# Shaping a nanobody against a DUF6894 domain

How can a protein loop cover greasy side chains while satisfying the acids beside them? This site, on a DUF6894 domain-containing protein from Sphingomonas, poses that problem. The target's strands present Phe5, Ile7, Val19 and Phe21, a neighbouring helix carries Gln30, Thr34 and Asp41, and a loop adds Leu13 and Asp15.

Target: MRYFFHINDGKDLRDSVGVEFASTHEARLQAVQTAGALIADNAHQFWAAEEWSMVVTDADNLILFMLTFNGTMAPAAEQLIRLPQHFLPQIGIPRSGA

Starting nanobody: QVQLQESGGGLVQAGGSLRLSCTTSGLNLSNRLISWFRQAPGEEREFVGAIKWSDGSTDYADSVKGRFTISRDNAKNTFYLQMNSLKTEDTAVYYCAASASPLYRSLNFVTYWGQGTQVTVSS

Structures and outcomes here come from computation, with no affinity measured. Numbering is sequential along each chain, rather than by an antibody scheme. Each step mutates the working design, the best so far. All mutations lie in the binder's CDR3 loop unless noted.

## CDR3 and the target's Asp41

Step 1. What does Tyr104Arg do to binding?

Prediction: It leaves binding essentially unchanged. Neither side chain holds a steady target contact, so the new charge has no evident partner. The starting design stays.

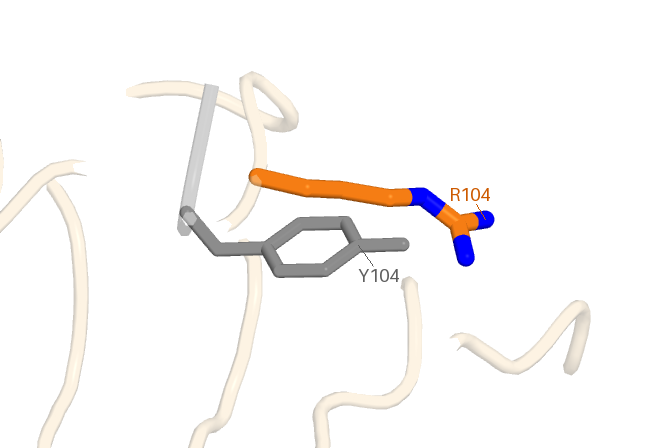
Tyr104Arg, with no target residue near enough to draw; close-ups show old side chains gray, new ones orange and target residues blue. These views use one predicted model apiece and draw its polar contacts as dashes; the text counts only contacts that most of the models share.

Step 2. Is the Arg105Val/Tyr112Ile variant expected to keep, gain or lose binding?

Prediction: Likely to keep it. Val105 gives up arginine's packing on the target's Val17, and Ile112 only grazes the target's Asp41, where tyrosine rested. A new hydrogen bond from the binder's Tyr104 to the target's Asp15 may compensate. Neither mutation is kept.

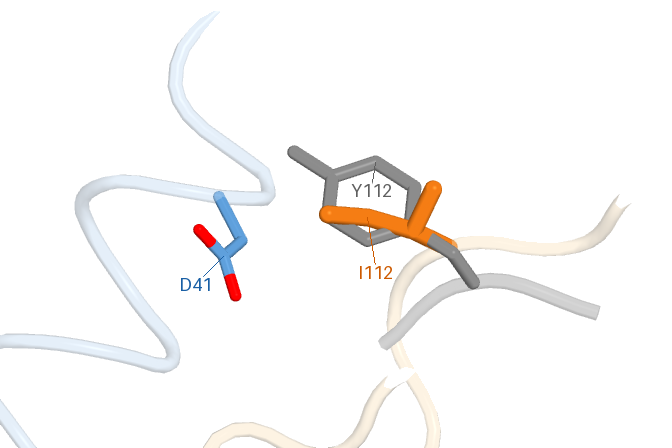
Tyr112Ile beside the target's Asp41.

Step 3. What would you expect Ser101Asn/Tyr112Lys to do to binding strength, if anything?

Prediction: Probably nothing. Where serine hydrogen-bonds to the target's Thr34, Asn101 bonds to both Gln30 and Thr34 in a shifted pose. Lys112 loses contact with the target's Asp41 despite their opposite charges. Both mutations are dropped.

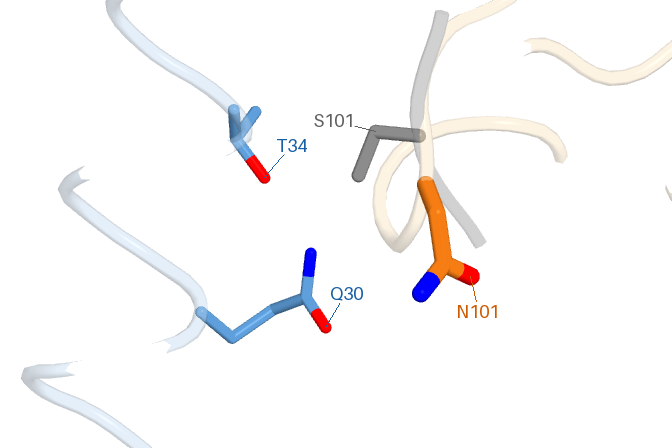
Ser101Asn with the target's Gln30 and Thr34.

Step 4. Does Tyr112Phe raise binding?

Prediction: It does. Either ring lies against the target's Asp41, but tyrosine's hydroxyl makes no hydrogen bond to the target, so removing it may spare the cost of shielding it from water. The binder's Leu103 also trades the target's Phe5 and Thr34 for Gln30. Phe112 enters the working design.

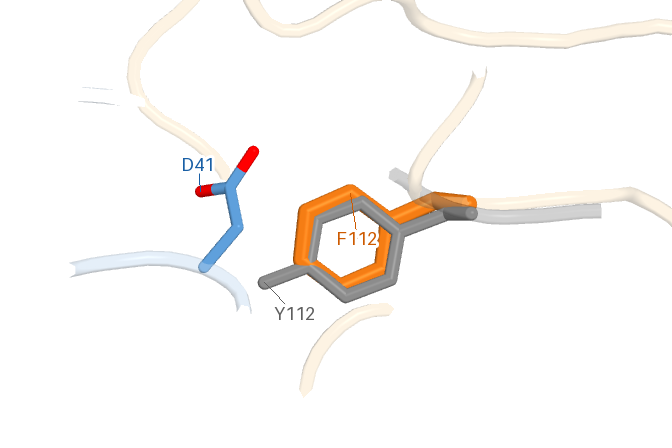
Tyr112Phe beside the target's Asp41.

Step 5. If built, would Phe112His beat the working design?

Prediction: Probably not; it would fall short. Histidine still meets the target's Asp41, while the binder's Leu103 loses the target's Phe21. A smaller, more polar ring may support the loop less well. Phe112 stays.

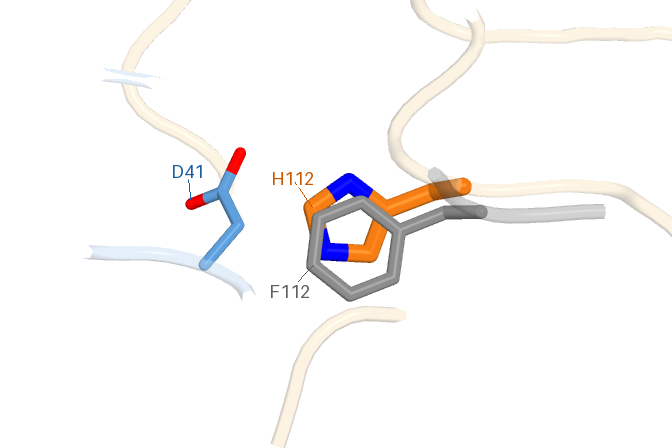
Phe112His beside the target's Asp41.

Step 6. How does Phe112Glu affect binding?

Prediction: It impairs binding severely, and no reliable pose emerges. A carboxylate replaces the ring that lay on the target's Asp41, so repulsion between acids is a plausible cause. The mutation is discarded.

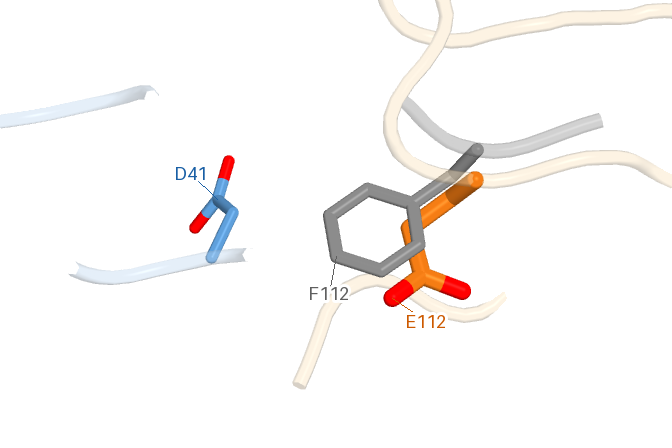
Phe112Glu with the target's Asp41.

## Between the strands and the helix

Step 7. Should Phe109Asn keep, gain or lose binding?

Prediction: Likely to lose it. Phenylalanine covers the target's Phe5 and Ile7, whereas asparagine leaves the pose uncertain. A small polar amide is presumably a poor match for that hydrophobic surface. Phe109 stays.

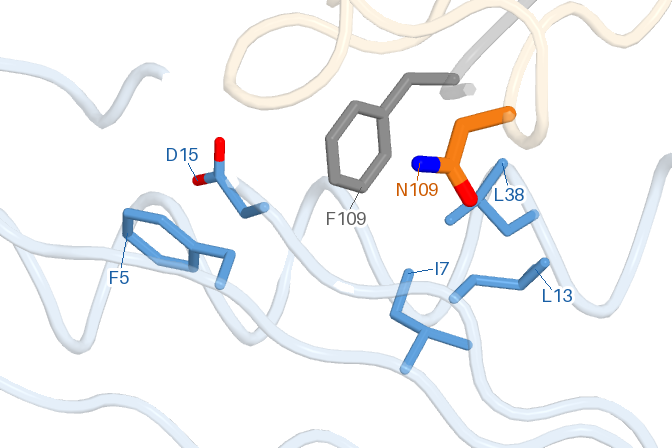
Phe109Asn near the target's Phe5, Ile7 and Leu38.

Step 8. What, if anything, would Ser101Gly do to the strength of binding?

Prediction: Probably weaken it. Serine packs against and hydrogen-bonds to the target's Thr34, while glycine merely brushes Thr34 and Ala37. The binder's Leu103 moves back from the target's Gln30 to Phe5 and Thr34, and its Tyr104 leaves the target's Val19. The working design keeps serine.

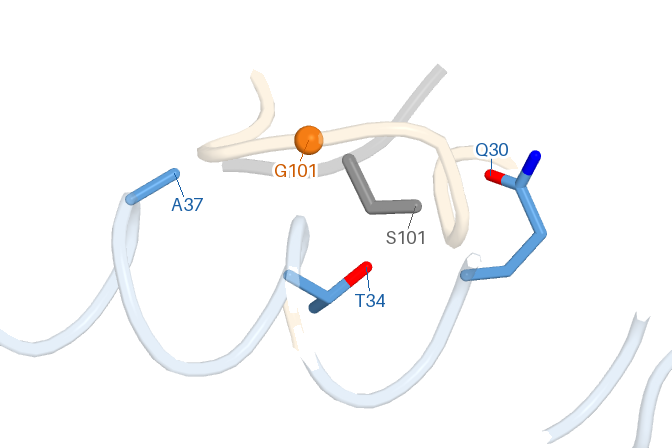
Ser101Gly with the target's Gln30, Thr34 and Ala37.

Step 9. Does Phe109Trp strengthen binding?

Prediction: It doesn't; binding is flat. Tryptophan retains the target's Phe5 and Ile7 and reaches Thr34 and Leu38 too. A larger aromatic apparently fits, but the wider coverage brings no advantage, so Phe109 remains.

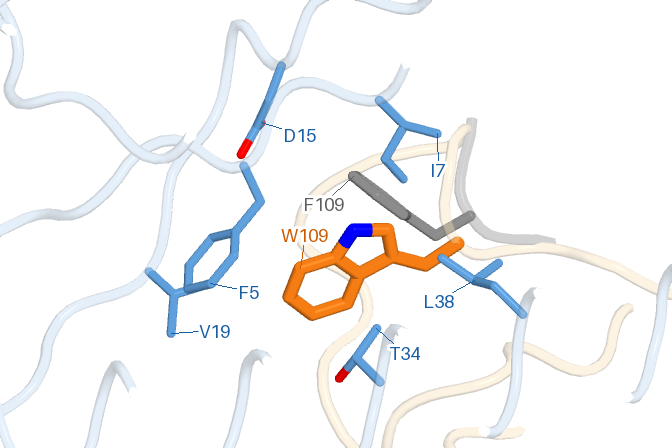
Phe109Trp with the target's Phe5, Ile7, Thr34 and Leu38.

Step 10. Would a Tyr104Arg/Thr111Ser variant outdo the working design?

Prediction: Most likely, yes, by a wide margin. Tyr104 by now rests on the target's Phe5 and Val19, whereas arginine only skims Val19. Ser111 preserves threonine's hydrogen bond and packing with the target's Asp41. Elsewhere, the binder's Ser106 gains a hydrogen bond to the target's Asp15, Asn108 gains one to the target's Phe5 backbone, and Leu103 regains the target's Thr34.

The loop may simply sit better. Tyr104Arg was neutral in a different background and Thr111Ser is never tried alone, so neither can take the credit. Both are carried forward.

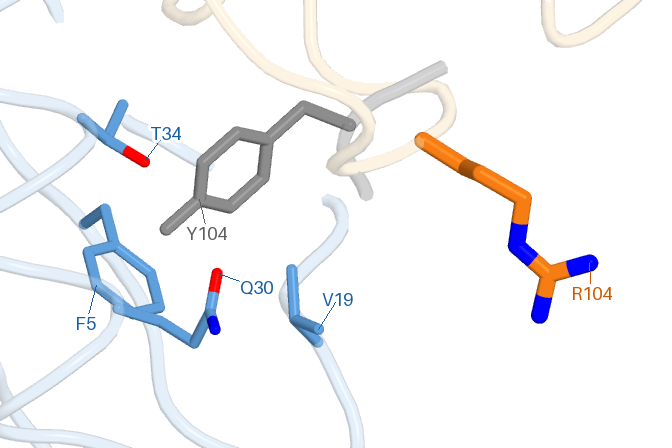
Tyr104Arg near the target's Phe5, Val19, Gln30 and Thr34.

## CDR1

Step 11. What does Asn28Asp, in CDR1, do to binding?

Prediction: It impairs binding sharply. Neither residue steadily touches the target, so direct contacts do not explain this. The binder's Leu103 and Asn108 lose packing on the target's Thr34 and Ile7, respectively, hinting at an indirect effect of the charge. Asn28 stays.

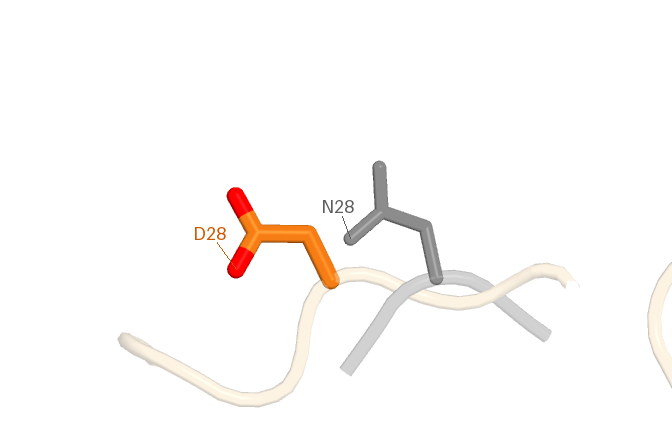
Asn28Asp, with no target residue close enough to show.

## Along the CDR3 contact surface

Step 12. Is Phe109Met expected to keep, gain or lose binding?

Prediction: Likely to lose a great deal. Phenylalanine now spans the target's Phe5, Val19 and Thr34; methionine touches Ile7 and Thr34, leaving the other two. A flexible hydrophobic chain seems a poor substitute for a flat ring, and Phe109 is retained.

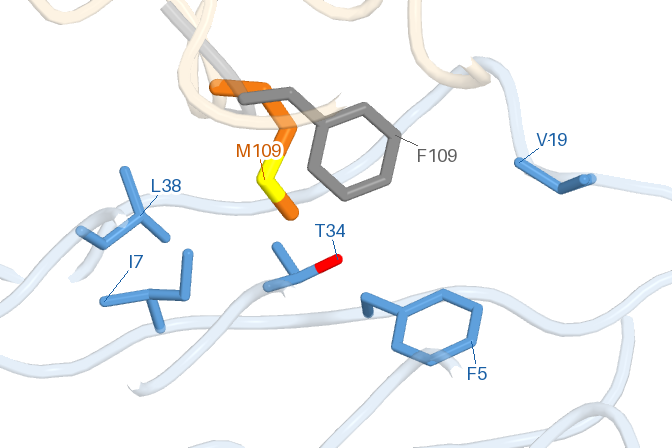
Phe109Met with the target's Phe5, Ile7, Val19 and Thr34.

Step 13. What would you expect from Ser101Gly in the present working design?

Prediction: Probably stronger binding. Serine's hydrogen bond and packing with the target's Thr34 disappear, and glycine makes no steady contact, so contacts do not explain the gain. Unlike in step 8, the binder's Leu103 holds its partners; perhaps with Arg104 and Ser111 present the loop can profit from glycine's flexibility. Gly101 is adopted.

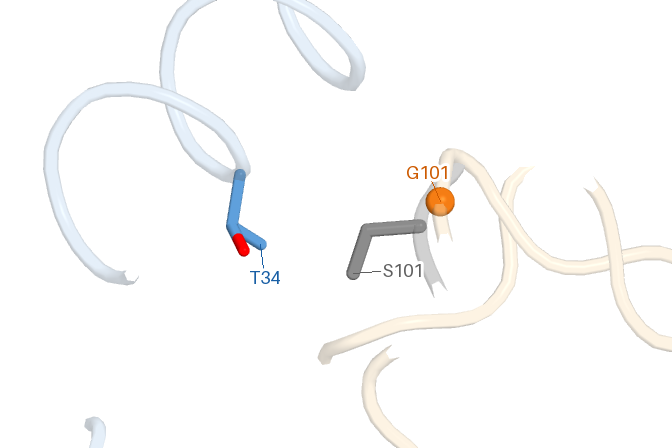
Ser101Gly beside the target's Thr34.

Step 14. Does Leu103Ile raise binding?

Prediction: It doesn't; it lowers it greatly. Leucine nestles against the target's Phe21, Gln30 and Thr34, while isoleucine meets Phe5 and Val19 instead. The binder's hydrogen bonds from Ser106 to the target's Asp15 and from Asn108 to the target's Phe5 backbone also vanish. Branching nearer the backbone may unseat the loop. Leu103 stays.

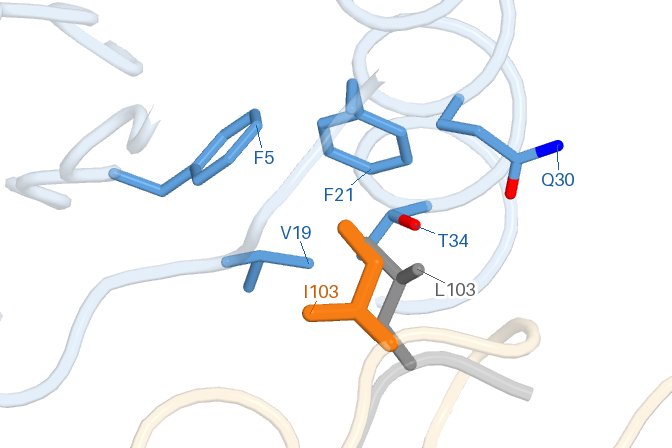
Leu103Ile among the target's Phe5, Val19, Phe21, Gln30 and Thr34.

Step 15. If made, would Asn108Val/Phe109Ile beat the working design?

Prediction: Probably not; it would fall far short. Val108 packs on the target's Ile7 and Leu13 through Asp15, but its side chain cannot replace asparagine's hydrogen bonds to the target's Phe5 and Leu13 backbone. Ile109 keeps the target's Thr34 and loses Phe5 and Val19. Either loss could be responsible, and both mutations are dropped.

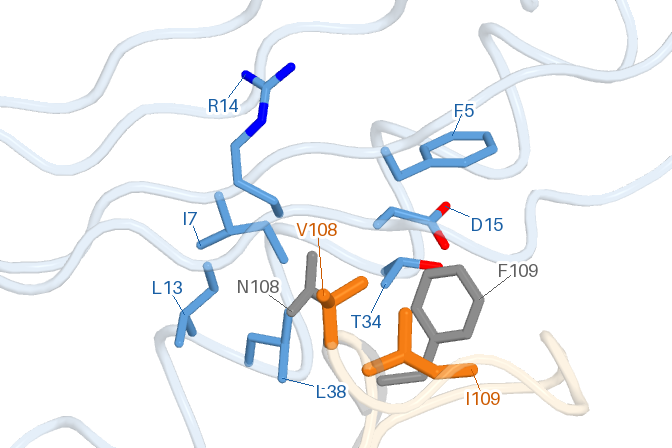
Asn108Val/Phe109Ile with the target's Phe5, Ile7, Leu13 and Thr34.

Step 16. How does Pro102Thr/Ser111Tyr affect binding?

Prediction: It impairs binding heavily. Residue 102 hardly meets the target's Gln30 either way. Tyr111 still packs on the target's Asp41 but trades that hydrogen bond for bonds to Asn42 and His44. Losing the bond to the acid, or proline's rigidity, may outweigh the new contacts. Neither mutation is kept.

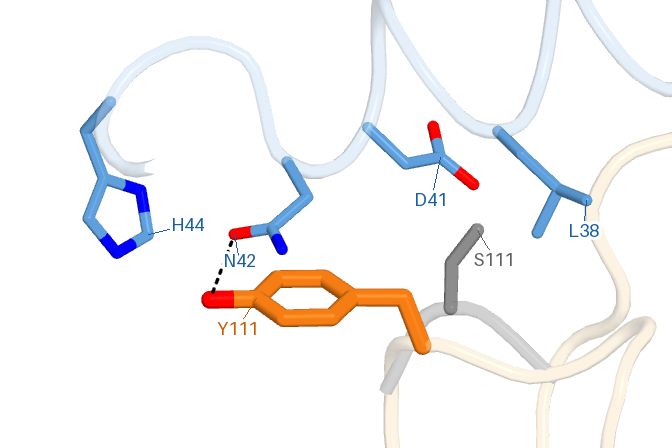
Ser111Tyr with the target's Leu38, Asp41, Asn42 and His44.

## The whole interface

The best design carries Ser101Gly/Tyr104Arg/Thr111Ser/Tyr112Phe. It is predicted to bind far better than the start, with a confidently modelled interface.

Final nanobody: QVQLQESGGGLVQAGGSLRLSCTTSGLNLSNRLISWFRQAPGEEREFVGAIKWSDGSTDYADSVKGRFTISRDNAKNTFYLQMNSLKTEDTAVYYCAASAGPLRRSLNFVSFWGQGTQVTVSS

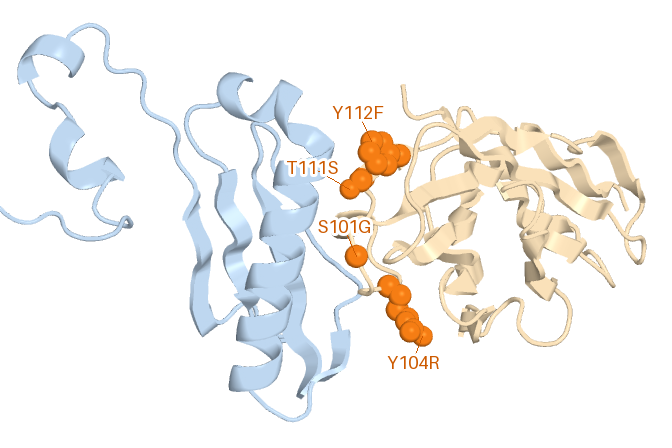
The final complex, with the target pale blue, the binder pale orange and side chains differing from the start as orange spheres.

The predictions favor a hydrophobic centre: leucine at binder position 103 against the target's Phe21, Gln30 and Thr34, and an aromatic ring at 109 over the target's Phe5, Val19 and Thr34. Around it, the binder's Asn108 hydrogen-bonds to target backbone and Ser106 to the target's Asp15, though neither is tested alone.

At the target's Asp41, the favored arrangement is a salt bridge from the binder's Arg32, a small hydroxyl side chain at 111 and phenylalanine at 112. Glycine at 101 helps only in the design that already has Arg104 and Ser111.

The predictions argue against acids at binder positions 28 and 112, histidine at 112, isoleucine at 103 and the non-aromatic residues tried at 109. Extra contacts alone are no guarantee of stronger predicted binding.